Engineer: The target is a YCII-related domain-containing protein from Croceicoccus, possibly just one domain of it: MFILDITYTAPTERMDELLPDHVAWLEKGRDAGRFVAWGRKVPRTGGMVFAVGVRVEIEAEAQRDPFVANGAASVTVIEFDAKFAAEGLEALRR

The starting binder is a nanobody, numbered sequentially along its chain: EVQLVESGGGVVQPGGSLRLSCVASRIDISDHSMAWYRQTPGNQRDWLATISFDGTTNYADSVKGRFTVSRDNAKNTVYLQMNSLRPEDTALYYCRDLDLLYWGQGTLVTVSS

What does the site look like?

Analyst: The target presents a helical stretch that includes acidic D16, E17 and E27, nonpolar L19, P20 and V23, and basic R30. W38 and R40 lie on a strand, and R44 in a loop. Every structure and binding effect we discuss is computed, not measured.

Engineer: The first round is D31E, in the binder's CDR1. D31 makes a backbone hydrogen bond with target R40. Would the edit make the binder better?

Analyst: Probably not; predicted binding looks unchanged. The longer E31 only grazes R40, so that bond seems to contribute little. The starting sequence remains the working design.

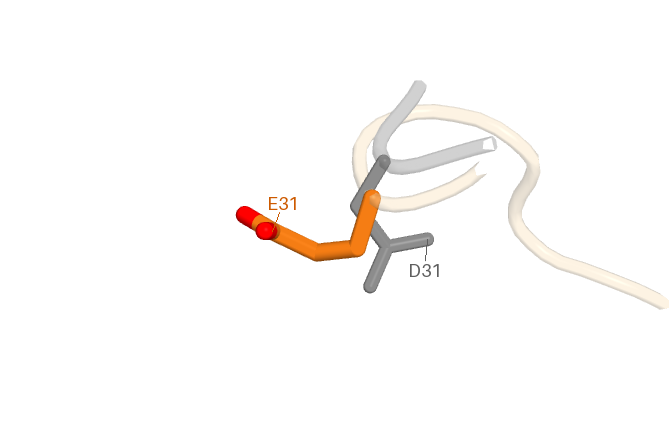
D31E, with no target residue near enough to draw; close-ups show the old side chain in gray, the new in orange and target residues in blue. These views use one predicted model apiece and draw its polar contacts as dashes; the text goes by what most predictions agree on, which may be fewer bonds.

Engineer: If D31N were made instead, removing the charge from that partner of R40, would binding suffer?

Analyst: No, it is predicted to hold steady. N31 keeps the backbone bond, while binder N58 loses touch with target D16. Charge at position 31 appears dispensable, but with no gain, D31 stays.

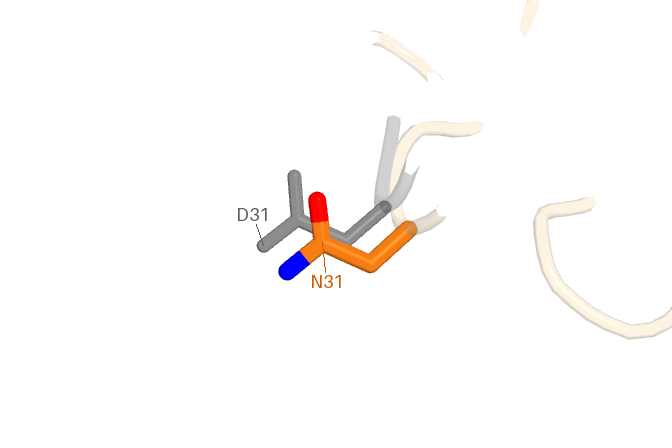
D31N, with no target residue close enough to show.

Engineer: In CDR3, binder L101 rests against target V23, E27 and W38. What happens to affinity with L101P?

Analyst: Predicted affinity falls sharply, and no reliable binding arrangement emerges. Proline has less reach and constrains the backbone, either of which could disrupt the fit. L101 stays.

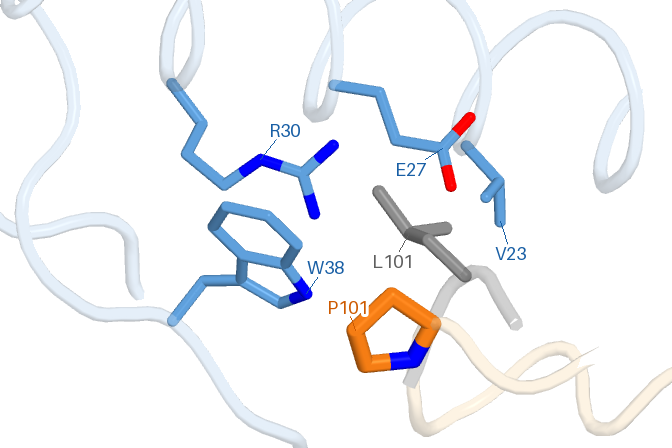
L101P beside target V23, E27, R30 and W38.

Engineer: Binder D99, also in CDR3, forms a salt bridge with target R40. Quick sanity check on D99N: gain, loss, or wash?

Analyst: A large predicted loss, with the binder's placement left uncertain. Asparagine is nearly the same size but neutral, which suggests that the charge pairing matters. We keep D99.

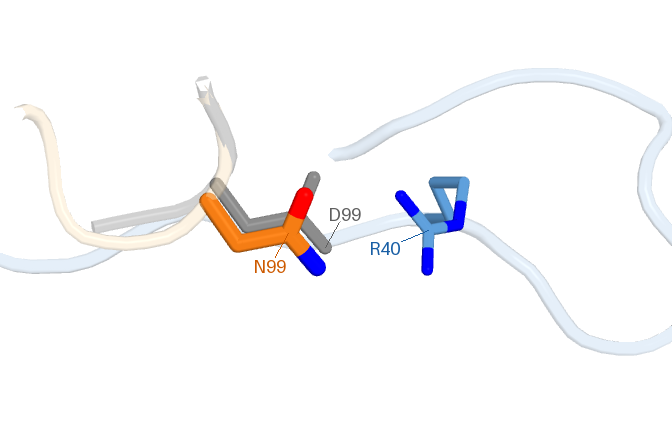
D99N laid onto the earlier design's pose, with target R40.

Engineer: In CDR2, binder S52 hydrogen-bonds to target D16. What is the binding consequence of S52H?

Analyst: None, by the prediction. H52 keeps the bond and also leans on D16. Binder D54 is no longer close to the like-charged D16, but binder N58 loses contact with target E17. These shifts may cancel, and S52 stays.

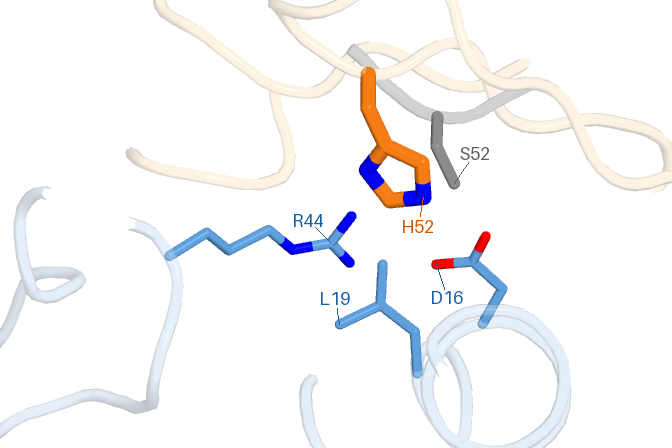
S52H with target D16, L19 and R44.

Engineer: Binder T56, in the same loop, only brushes target D16. Would T56N make the binder better?

Analyst: Probably, yes, and by a large predicted margin. N56 hydrogen-bonds to D16, plausibly because its amide reaches farther than threonine's hydroxyl and offers the carboxylate a donor. Elsewhere, binder L101 gains contact with target R30 and binder N58 leaves D16, so the new bond may be only part of the reason. T56N enters the working design.

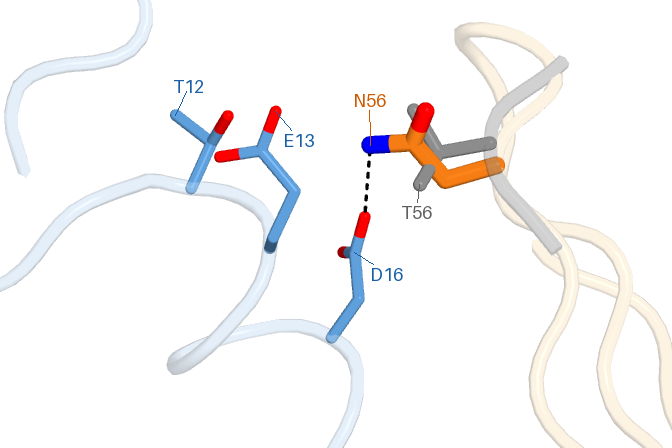
T56N with target T12, E13 and D16.

Engineer: Binder S33, in CDR1, hardly reaches target L19. If S33N were made, would binding suffer?

Analyst: No, predicted binding actually improves. N33 settles against L19. Although asparagine is polar, its extra size probably fills a gap that serine leaves. S33N is carried forward alongside T56N.

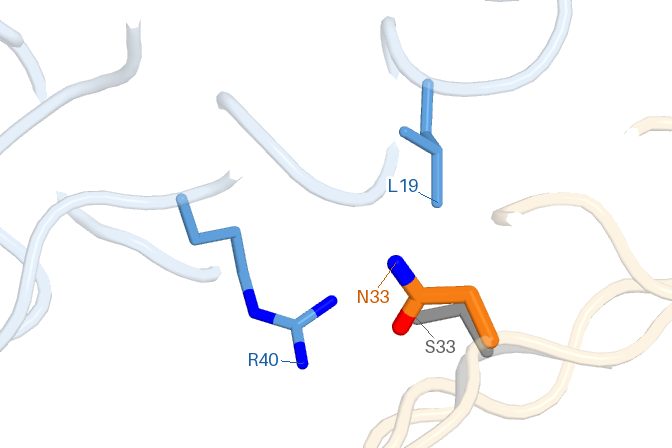
S33N with target L19 and R40.

Engineer: The ring of binder F53, in CDR2, lies against target R40 and R44. What happens to affinity with F53A?

Analyst: Predicted affinity falls. A53 has no lasting contact with the target. Binder S52 now presses on target D16, but binder D99 loses a backbone hydrogen bond that it has with target W38 in the working design. Aromatic rings pair well with arginines, though the cost could equally come from that more distant change. F53 stays.

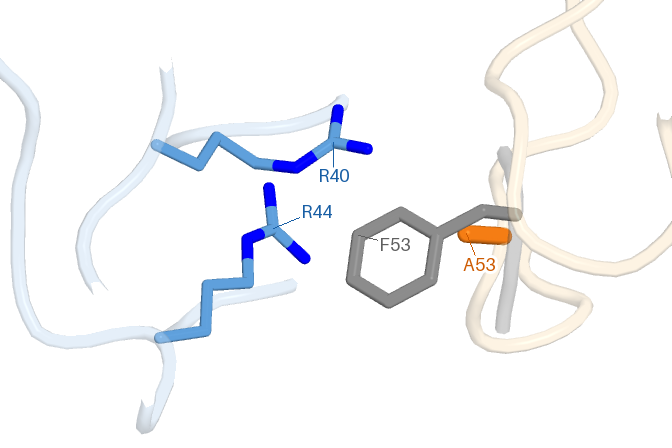
F53A with target R40 and R44.

Engineer: Binder L98, in CDR3, touches target L19 and V23. Is L98F a gain, a loss, or a wash?

Analyst: A predicted gain. F98 keeps those partners and adds target P20. The broader ring probably covers this nonpolar face of the helix more fully. The working design now carries T56N, S33N and L98F.

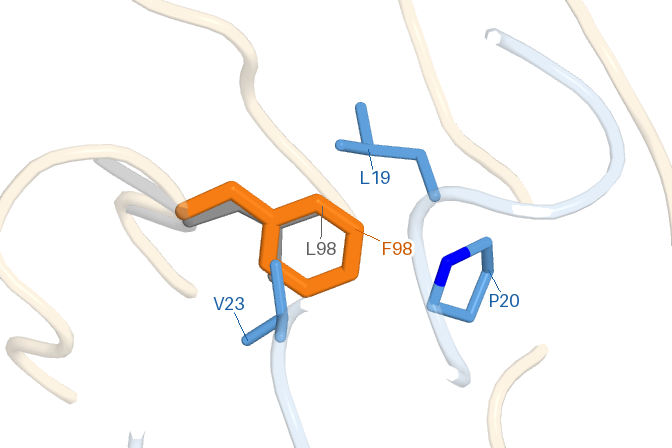
L98F with target L19, P20 and V23.

Engineer: Binder T50, in CDR2, just skims target L19 and P20. How would you sum up T50I?

Analyst: Decline, and a large one in the prediction. I50 does sit against L19, but binder N56 loses its hydrogen bond to target D16. Replacing a hydroxyl with a larger nonpolar group may disturb how CDR2 sits, although the contacts don't establish that. T50 stays.

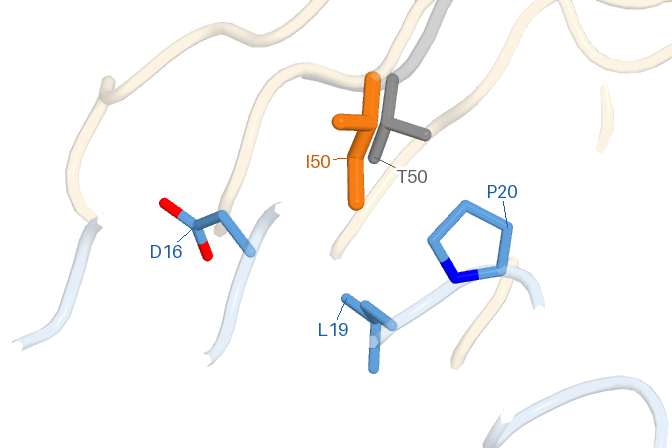
T50I with target D16, L19 and P20.

Engineer: In this working design, binder D99 has the salt bridge to target R40 and the backbone bond to W38. Would D99N make the binder better here?

Analyst: Probably not; predicted binding looks far worse. N99 is barely in contact with either residue. The same result in two backgrounds strengthens the inference that R40 needs a negative partner here. D99 stays.

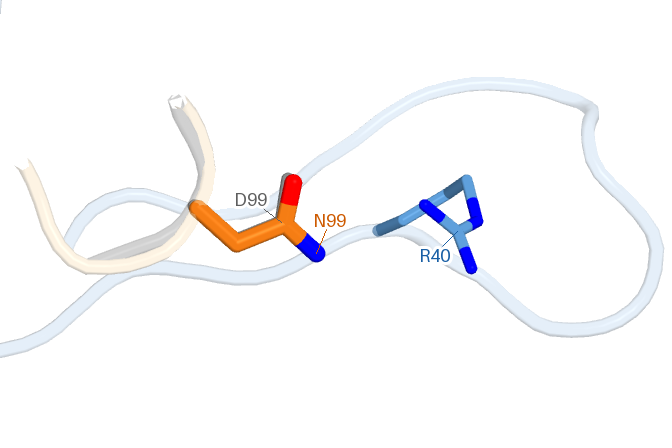
D99N with target R40.

Engineer: Binder L101 now nestles among target V23, E27, R30 and W38. If L101M were made, would binding suffer?

Analyst: Yes, it is expected to suffer. M101 retains V23, E27 and W38 but loses R30, and the backbone bond from binder D99 to W38 goes too. Methionine is also nonpolar, so its unbranched, flexible shape may simply fit less well. We keep leucine.

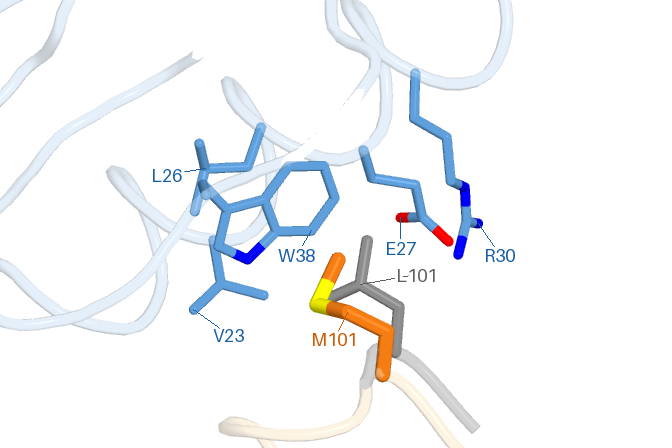
L101M with target V23, L26, E27, R30 and W38.

Engineer: What happens to affinity when L101F puts a ring in leucine's place among those same residues?

Analyst: Predicted affinity falls steeply. F101 touches all of leucine's partners plus target L26, yet the D99 bond to W38 again disappears. The ring may wedge CDR3 out of position, so touching more of the target need not mean fitting it better. L101 stays.

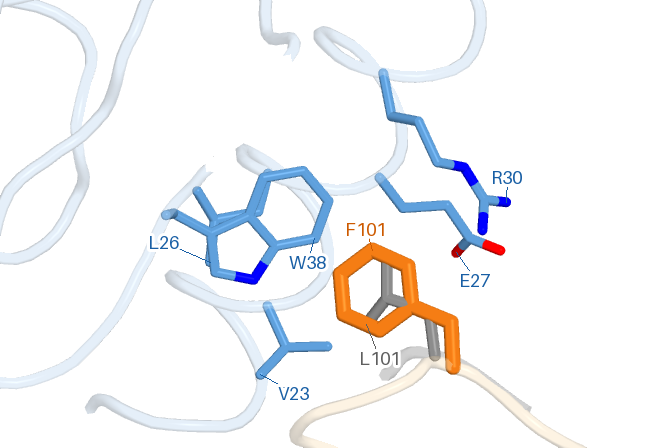
L101F with target V23, L26, E27, R30 and W38.

Engineer: One of L101's neighbors on the target is the acidic E27. Quick check on L101K: gain, loss, or wash?

Analyst: A large predicted loss, and the model gives no dependable placement. Lysine could in principle pair with E27, but its charge would probably be uncomfortable beside V23, W38 and the positive R30. The edit is dropped.

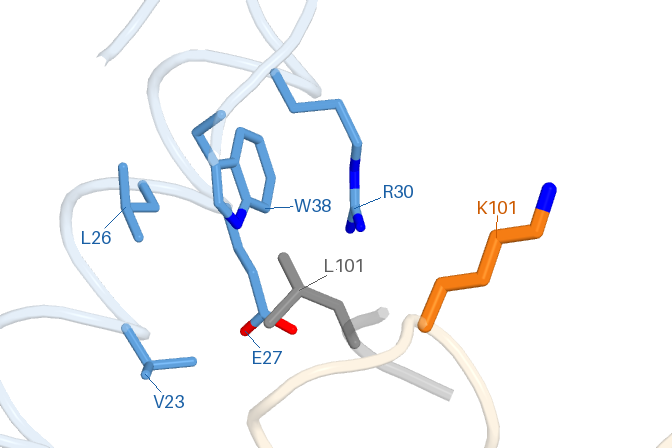
L101K with target V23, L26, E27, R30 and W38.

Engineer: L101 also touches the basic R30 of the target. What is the verdict on L101D?

Analyst: Decline, predicted to be severe, again without a trustworthy pose. Aspartate likely gives up nonpolar packing and brings a negative charge near E27. Taken together, the variants suggest that this spot needs both leucine's shape and its nonpolar character, so it stays.

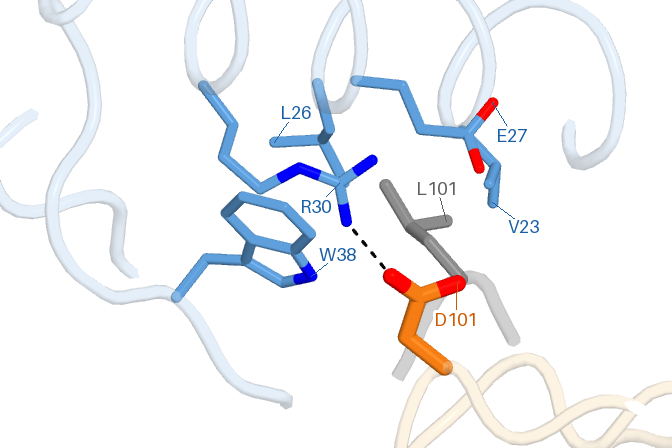
L101D with target V23, L26, E27, R30 and W38.

Engineer: Back to binder F53, which lies against target R40 and R44. Would F53S make the binder better?

Analyst: Probably not; predicted binding looks about the same. S53 has no persistent target contact, just as A53 had none, so losing the ring cannot by itself explain alanine's cost. The D99 bond to W38 survives this time, and the background now includes F98, but the cause of the difference is unclear. F53 stays.

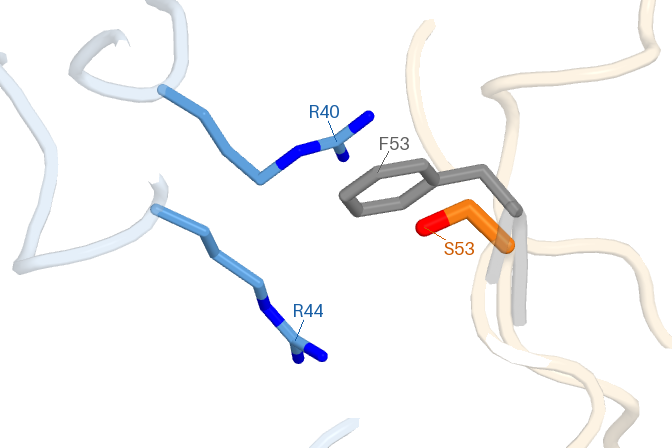
F53S with target R40 and R44.

Engineer: Binder F98 covers target L19, P20 and V23. If F98W were made, would binding suffer?

Analyst: Yes, heavily, according to the prediction. W98 touches the same residues, but binder D54 loses its salt bridge to target R44, and binder N58 loses target E17. Binder R96 also comes close to the like-charged target R30. The larger ring probably shifts the whole nanobody, so we keep F98.

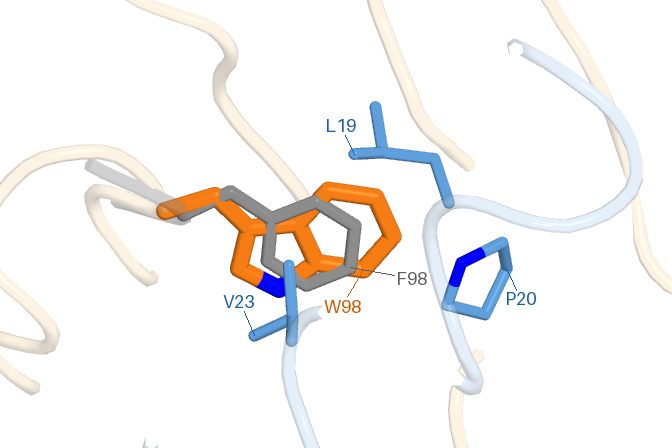
F98W with target L19, P20 and V23.

Engineer: Binder N58, in CDR2, rests on target E17. What happens to affinity with N58Q?

Analyst: Predicted affinity holds steady. The longer Q58 touches D16 as well as E17, while binder N56 loses its hydrogen bond to D16. One contact may compensate for the other, which also suggests that losing this bond is not the whole explanation for T50I. N58 stays.

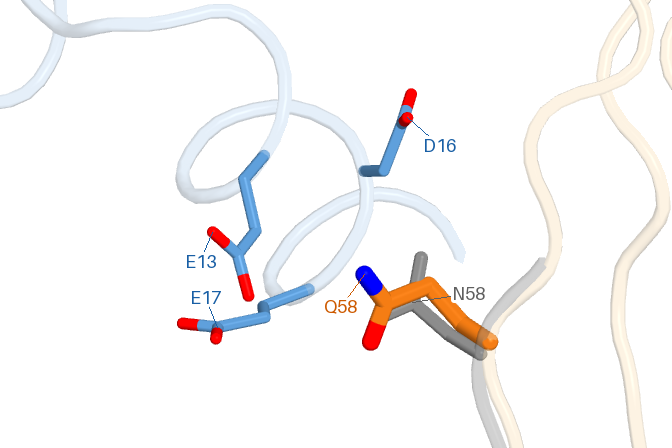
N58Q with target E13, D16 and E17.

Engineer: Which design comes out best overall?

Analyst: The one carrying S33N, T56N and L98F. It is predicted to bind far better than the start, and its interface is modelled with confidence.

Its sequence is: EVQLVESGGGVVQPGGSLRLSCVASRIDISDHNMAWYRQTPGNQRDWLATISFDGNTNYADSVKGRFTVSRDNAKNTVYLQMNSLRPEDTALYYCRDFDLLYWGQGTLVTVSS

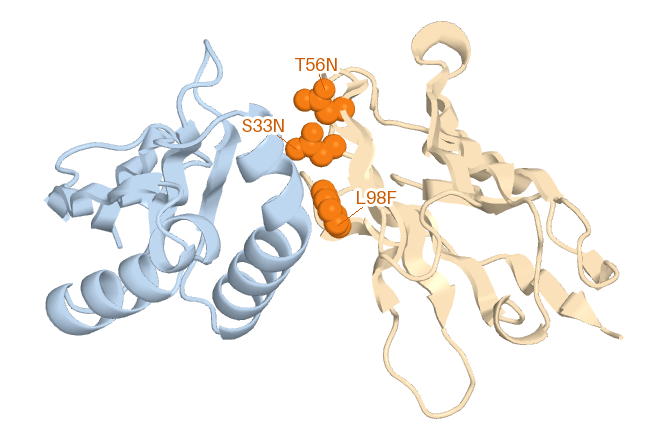
The whole final complex, with the target in pale blue, the binder in pale orange and the side chains that differ from the start as orange spheres.

Engineer: So what does this target want from a binder?

Analyst: The predictions favor a closely fitted CDR3: phenylalanine at 98 over target L19, P20 and V23, a negative aspartate at 99 for target R40, and leucine at 101 among target V23, E27, R30 and W38. Around that core, they favor asparagine at 33 against L19, asparagine at 56 as a donor to D16, and threonine over isoleucine at 50.

The modelled interface also has binder W47 on target P20, and salt bridges from binder R96 to target E27 and from binder D54 to target R44, though no edit tests these directly. Binder positions 31, 52 and 58 tolerate the substitutions tried, and 53 gives mixed results.

The predictions argue against neutralizing D99, against proline, methionine or either charge at 101, and against excess bulk, as with tryptophan at 98 or phenylalanine at 101. Added size seems to help where it fills a gap and leaves the rest of the interface in place.